# Tuning a minibinder against Csm2, step by step

The target is Csm2 from Pectinatus, a small subunit of type III CRISPR interference complexes.

Target sequence: MAQSILDEAKQFFDKAMEMRKDRPIPALNTSKLRNFLNEVVTISNRVESLKAKRIQDNDDSNDLPQDLQNLVDFLDVKLMYQVGREENKWPRPLKKFYEAGNMAERINSAKQGIREYKRFADLMEAVVALHKYHGGSDK

Starting minibinder, 84 residues: MLEKFEKIMDKLMKELGELKKKGDEKKFDEKAKELKSEIPDFPDYLINIFDFFVKKIKKSSPEYLEEVYKRHKELFEEIKEEEQ

The site is largely helical. Target Phe74, Val77, Met80 and Tyr81 form a hydrophobic strip, with Asn70 and Asp73 at one end and Arg85 at the other. The starting binder covers this strip with its third and fourth helices.

All structures and outcomes here are computed, with no affinity measured. Each step mutates the current lead, meaning the best binder design so far.

## Step 1: Tyr45Trp/Phe52Tyr

If the binder is given Tyr45Trp/Phe52Tyr, it is predicted to bind worse. On binder helix 3, Tyr45 originally rests against target Tyr81 and Gly84, and Phe52 against target Asp73 and Val77. The variant cannot be placed reliably. The enlarged rings may fit poorly, but their effects cannot be separated. The starting design stays.

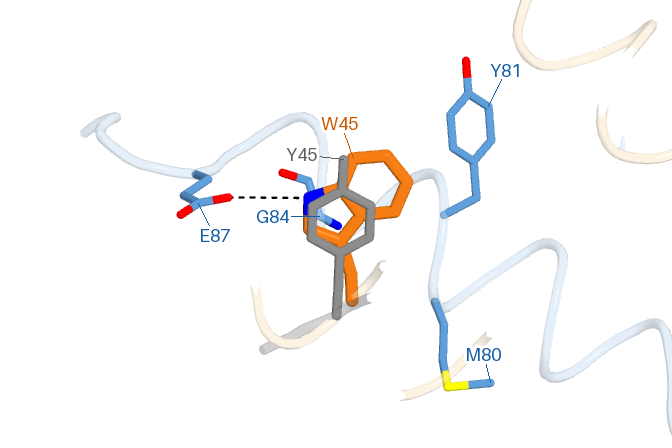
Tyr45Trp, with the old side chain gray, the new one orange, and target Met80, Tyr81, Gly84 and Glu87 blue. Each close-up shows one of several predicted models, with close polar atoms joined by dashes; only those that persist from model to model count as bonds in the text.

## Step 2: Val68Ile/Arg71Lys

Here's my read on Val68Ile/Arg71Lys: a gain in predicted affinity. On binder helix 4, Val68 touches target Asn70, whereas isoleucine grazes target Phe74. Lysine keeps arginine's packing against target Leu71 and Phe74, shedding both a salt bridge to target Glu39 and a close approach to the positive target Arg46. Relieved repulsion may help, though neither mutation is tested alone. Both are carried forward.

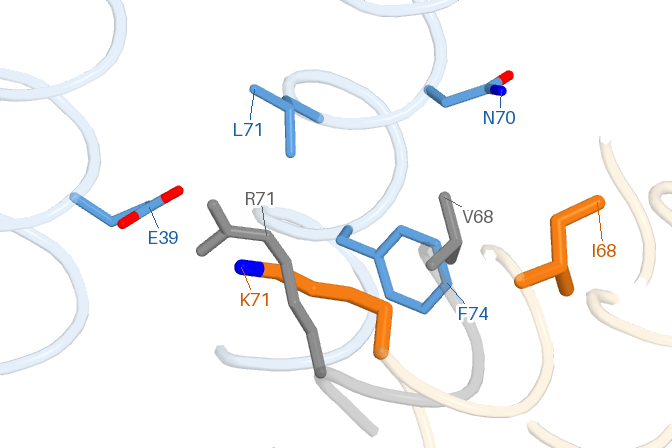
Val68Ile/Arg71Lys beside target Glu39, Asn70, Leu71 and Phe74.

## Step 3: Glu82Asp

Summary for Glu82Asp: a predicted improvement. In the current lead, Glu82 in the binder's tail has no stable partner. The pose shifts, and aspartate hydrogen-bonds to target Tyr81 and leans on target Arg85. The shorter side chain may position its carboxylate better. Asp82 joins the current lead.

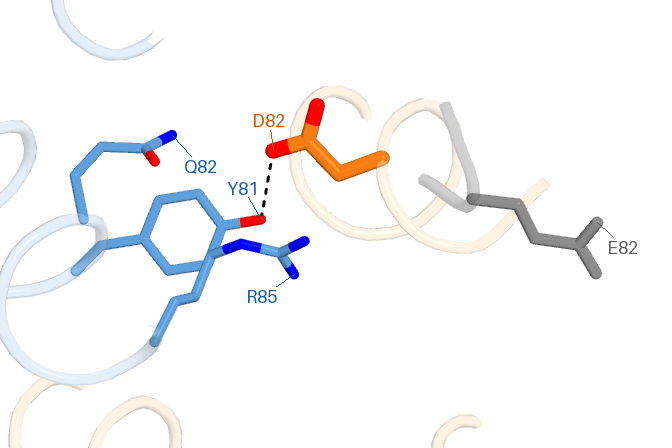
Glu82Asp with target Tyr81, Gln82 and Arg85.

## Step 4: Lys56Met

Carrying Lys56Met, the binder is expected to be far weaker than the current lead. On binder helix 3, Lys56 hydrogen-bonds to target Asn70, forms a salt bridge with target Asp73 and lies against target Phe74. Methionine retains only packing against Asn70. A new hydrogen bond from binder Ser60 to that asparagine apparently fails to compensate.

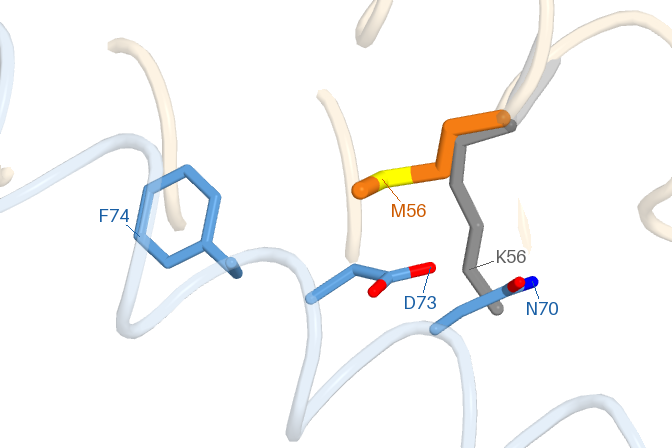
Lys56Met near target Asn70, Asp73 and Phe74, with the old binder overlaid on the new pose.

## Step 5: Lys71Leu

With Lys71Leu applied, predicted binding is sharply reduced. Both side chains touch target Phe74, so that contact does not explain the drop. Indirect changes may contribute: binder Phe53 and Lys56 leave that ring, and binder Glu67 approaches the similarly charged target Asp67.

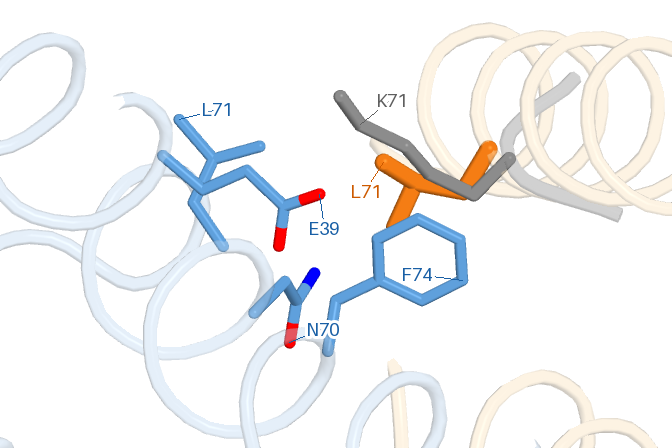
Lys71Leu amid target Glu39, Asn70, Leu71 and Phe74.

## Step 6: Asp44Lys/Lys56Met

In the Asp44Lys/Lys56Met variant, the modelled interaction is roughly preserved. Binder Asp44 sits near the negative target Glu87, while its replacement finds no lasting partner. The pose shifts, and binder Met56 now lies against target Asp73 and Phe74. Compared with step 4, this suggests that methionine's cost depends on its setting. The current lead is unchanged.

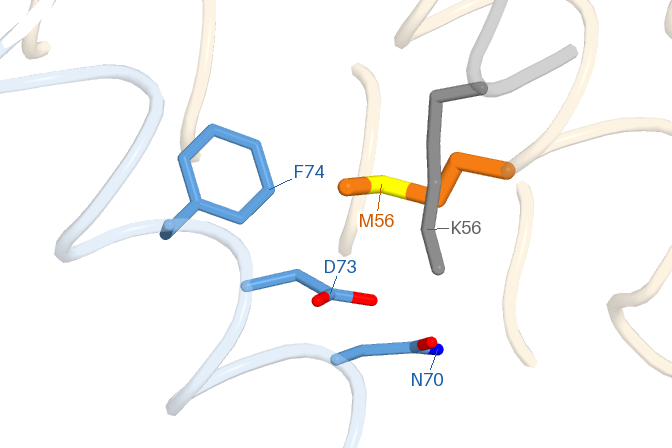
Lys56Met with target Asn70, Asp73 and Phe74.

## Step 7: Glu67Ser/Lys71Arg

Given Glu67Ser/Lys71Arg, the binder is predicted to bind worse. Serine gives up binder Glu67's glancing contacts with target Asp67, Asn70, Leu71 and Phe74. Arginine packs against the last two but again approaches target Arg46. Repulsion would agree with step 2, although serine may share the blame.

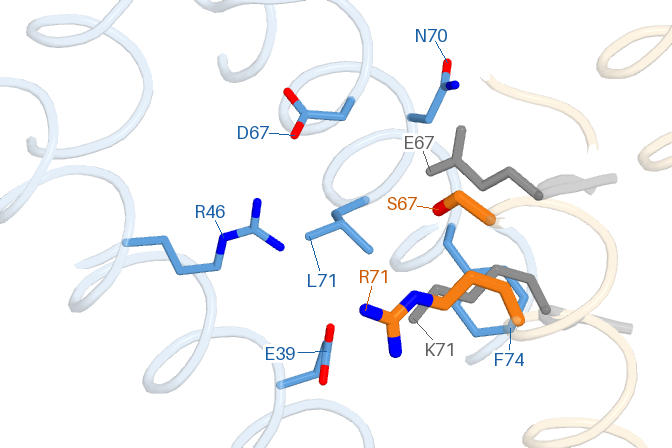
Glu67Ser/Lys71Arg among target Glu39, Arg46, Asp67, Asn70, Leu71 and Phe74.

## Step 8: Phe53Met/Lys71Pro

My read on Phe53Met/Lys71Pro is a large loss in predicted affinity. Both original side chains touch target Phe74. In the shifted pose, proline still does, while methionine has no consistent contact. Proline lacks a backbone amide hydrogen and may also distort binder helix 4.

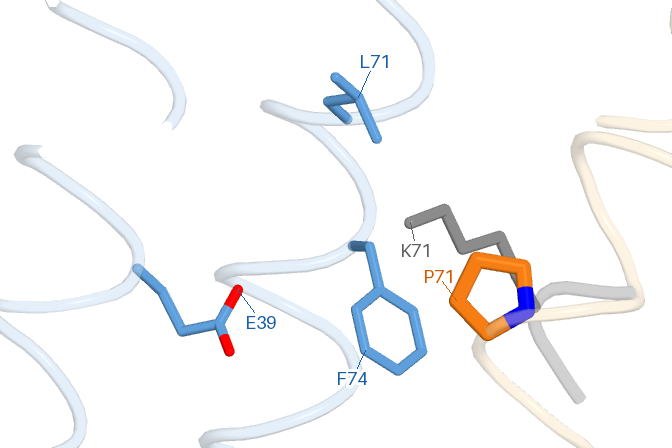
Lys71Pro near target Glu39, Leu71 and Phe74.

## Step 9: Asn48His

Summary for Asn48His: a predicted setback. Asn48, on binder helix 3, only brushes target Met80, and histidine packs against it more fully. The contacts offer no clear reason for the loss, a reminder that extra packing need not improve a design.

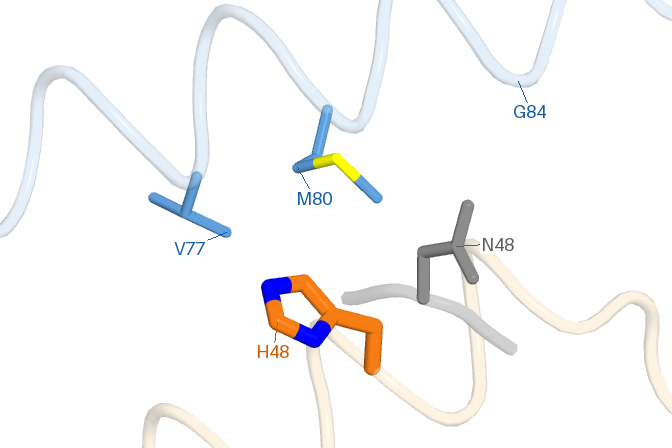
Asn48His beside target Val77, Met80 and Gly84.

## Step 10: Phe52Val/Lys71Phe

Carrying Phe52Val/Lys71Phe, the binder is modelled as much weaker than the current lead. Binder Phe52 spans target Phe74, Val77 and Met80, but valine reaches only Val77. The new ring at binder position 71 touches target Phe74, Val77 and Lys78. It may fail to offset the lost coverage, or be harmful itself.

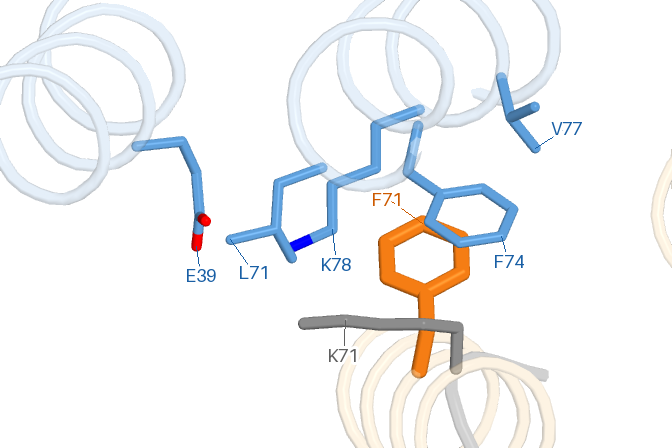
Lys71Phe with target Glu39, Leu71, Phe74, Val77 and Lys78.

## Step 11: Glu25Asp

With Glu25Asp applied, computed binding is essentially maintained. Neither side chain at this position on binder helix 2 engages the target, and the charge is conserved, so little change is unsurprising. The current lead keeps Glu25.

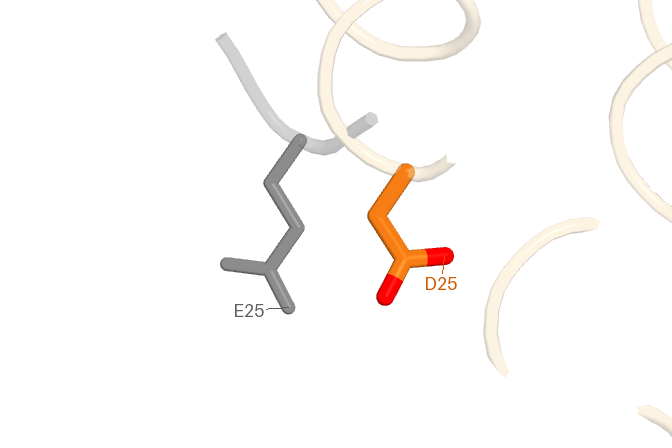
Glu25Asp, with no target residue close enough to draw.

## Step 12: Phe52Ile/Lys71Gln

In the Phe52Ile/Lys71Gln variant, the predicted interaction is greatly weakened. Isoleucine holds target Val77 and Met80 but misses Phe74. Glutamine still touches that ring and adds a hydrogen bond to the backbone of target Asn70. Meanwhile, binder Phe53 leaves the ring and binder Lys56 loses its polar links to target Asn70 and Asp73. These losses plausibly outweigh the new bond.

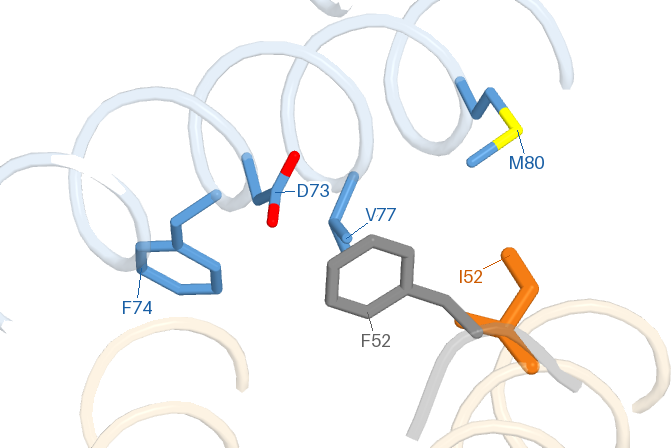
Phe52Ile near target Asp73, Phe74, Val77 and Met80.

## Step 13: Glu78Ile

If the binder is given Glu78Ile, it is expected to bind far worse. Glu78, on binder helix 4, hydrogen-bonds to target Asn35 and forms a salt bridge with target Lys78. Isoleucine can do neither and merely skims target Lys78, Tyr81 and Gln82. This polar edge appears to prefer a carboxylate.

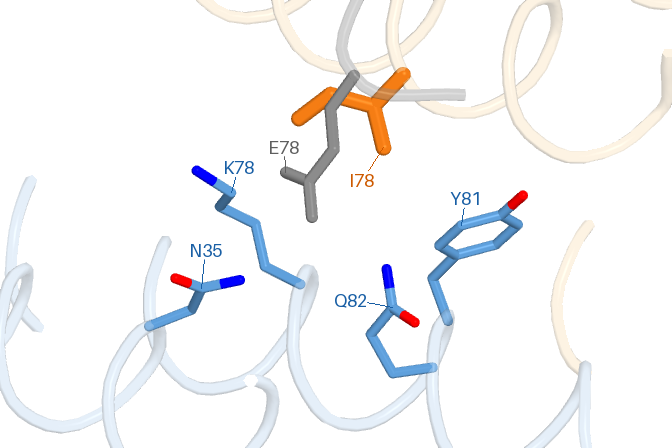
Glu78Ile beside target Asn35, Lys78, Tyr81 and Gln82.

## Step 14: Glu78Ile/Glu83Arg

Here's my read on Glu78Ile/Glu83Arg: a steep fall in computed affinity. No dependable pose emerges. Besides repeating step 13's mutation, the pair reverses the charge of binder Glu83, a salt-bridge partner of target Arg85. Repulsion there is plausible but not isolated.

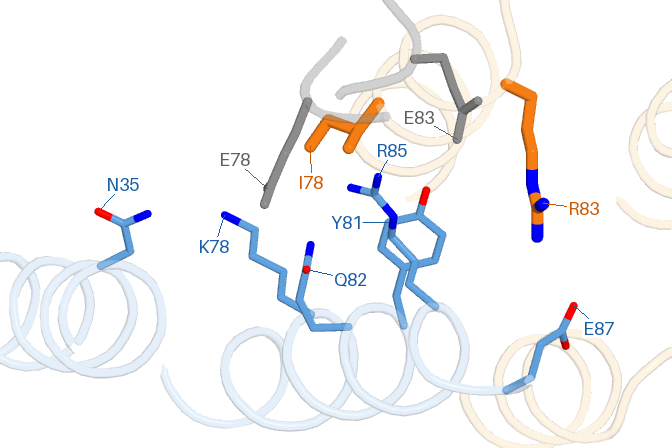
Glu78Ile/Glu83Arg with target Asn35, Lys78, Tyr81, Gln82, Arg85 and Glu87.

## Step 15: Lys56Glu/Glu67Leu

Summary for Lys56Glu/Glu67Leu: a major predicted setback. The variant's placement is too uncertain to read contacts from. Glutamate at binder position 56 would put a negative charge beside target Asp73, where lysine forms a salt bridge. Binder Glu67 makes only light contacts, but replacing it could also matter.

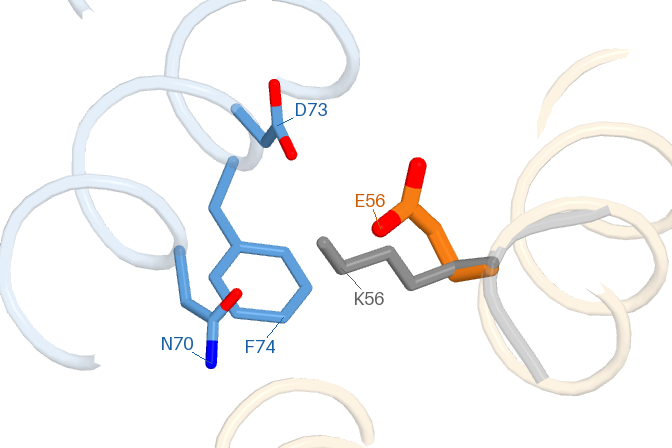
Lys56Glu near target Asn70, Asp73 and Phe74, with the variant overlaid on the earlier design's pose.

## Step 16: Phe52Met/Phe53Asp

Carrying Phe52Met/Phe53Asp, the binder is predicted to be far weaker than the current lead. Two rings that touch target Phe74 disappear together, and no trustworthy binding arrangement is found. Burying aspartate against this hydrophobic patch would probably be costly.

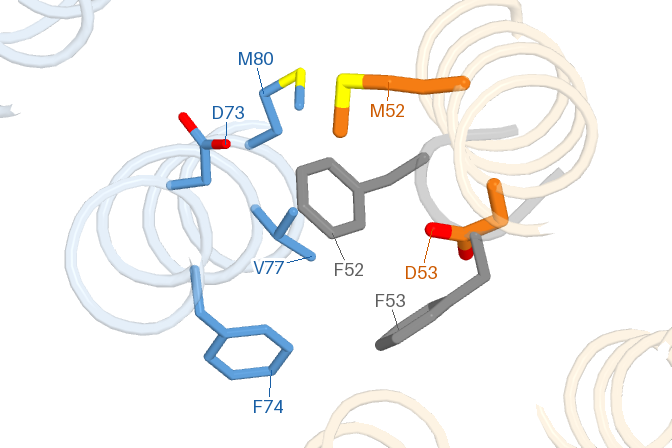
Phe52Met/Phe53Asp with target Asp73, Phe74, Val77 and Met80.

## Step 17: Lys56Met/Ser60Asn

With Lys56Met/Ser60Asn applied, predicted binding is enhanced. Methionine gives up lysine's polar bonds but packs against target Asp73 and Phe74. In the adjoining binder loop, the previously unengaged Ser60 becomes an asparagine that touches target Gln66 and hydrogen-bonds to target Asn70. The pose shifts, bringing binder Phe5 and Leu46 onto target Tyr81, and binder Ile49 onto target Met80.

Because Lys56Met alone fares badly in step 4, Ser60Asn makes the difference in this pairing, perhaps by supporting a pose that suits methionine. Both mutations enter the current lead.

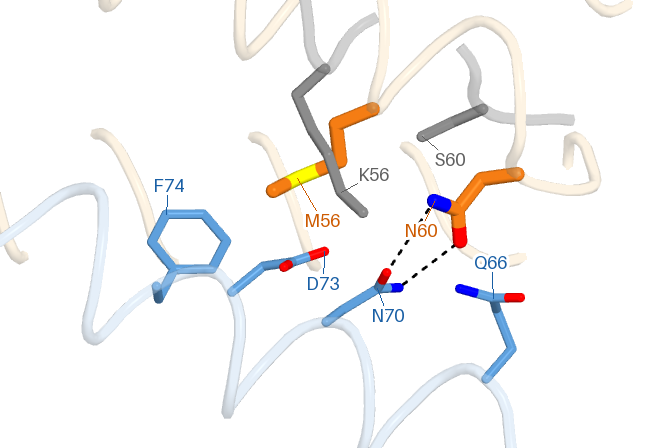
Lys56Met/Ser60Asn beside target Gln66, Asn70, Asp73 and Phe74.

## Step 18: Pro40Lys/Leu75Phe

In the Pro40Lys/Leu75Phe variant, the modelled interaction is weakened. Binder loop position 40 has no stable contact either way. On helix 4, phenylalanine meets target Val77, Lys78 and Tyr81, just as leucine does. However, the packing recently gained by binder Phe5, Leu46 and Ile49 is lost, possibly through added bulk or an altered loop. Neither mutation is kept.

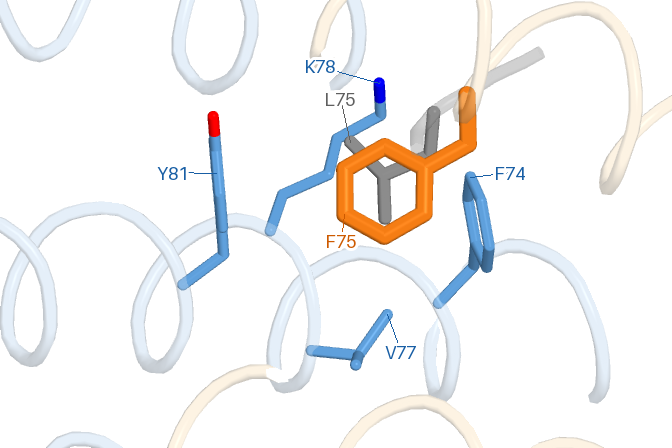
Leu75Phe among target Phe74, Val77, Lys78 and Tyr81.

## The resulting design

The best design carries Lys56Met/Ser60Asn/Val68Ile/Arg71Lys/Glu82Asp, from steps 2, 3 and 17. It is predicted to bind far better than the start, with a confidently modelled interface.

Final sequence: MLEKFEKIMDKLMKELGELKKKGDEKKFDEKAKELKSEIPDFPDYLINIFDFFVKMIKKNSPEYLEEIYKKHKELFEEIKEDEQ

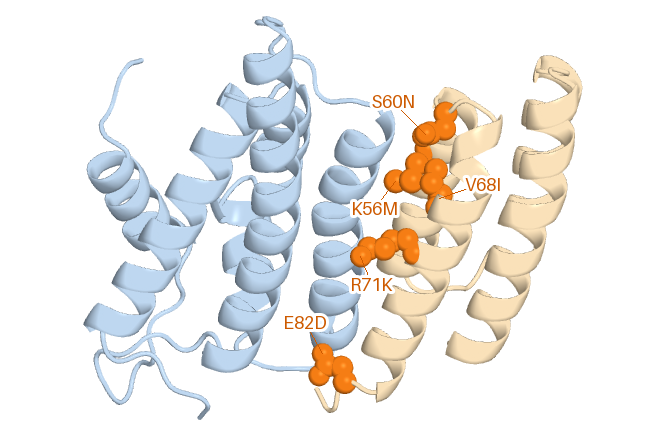
The final complex, with the target pale blue, the binder pale orange and side chains that differ from the start as orange spheres.

## What this target wants

The predictions favor broad hydrophobic coverage of target Phe74, Val77, Met80 and Tyr81. Binder Phe52 and Phe53 supply aromatic rings, while binder Tyr45, Ile49, His72, Leu75, Phe76 and Ile79, joined by Phe5 and Leu46, surround the target tyrosine. On binder helix 4, Ile68 with Lys71 is the preferred pairing beside target Phe74.

At the edges, the models favor polar side chains: binder Glu78 opposite target Lys78, and a short acid at binder position 82, which finally pairs with target Lys32. Near target Asn70 and Asp73, binder Lys56 serves well, and Met56 with Asn60 serves better.

The predictions discourage Lys56Met alone, Asn48His, Lys71Leu and Glu78Ile. Replacing binder Phe52 or Phe53, enlarging Leu75, putting proline in helix 4 and facing target charges with like charges also look unfavorable, although that evidence comes from paired mutations.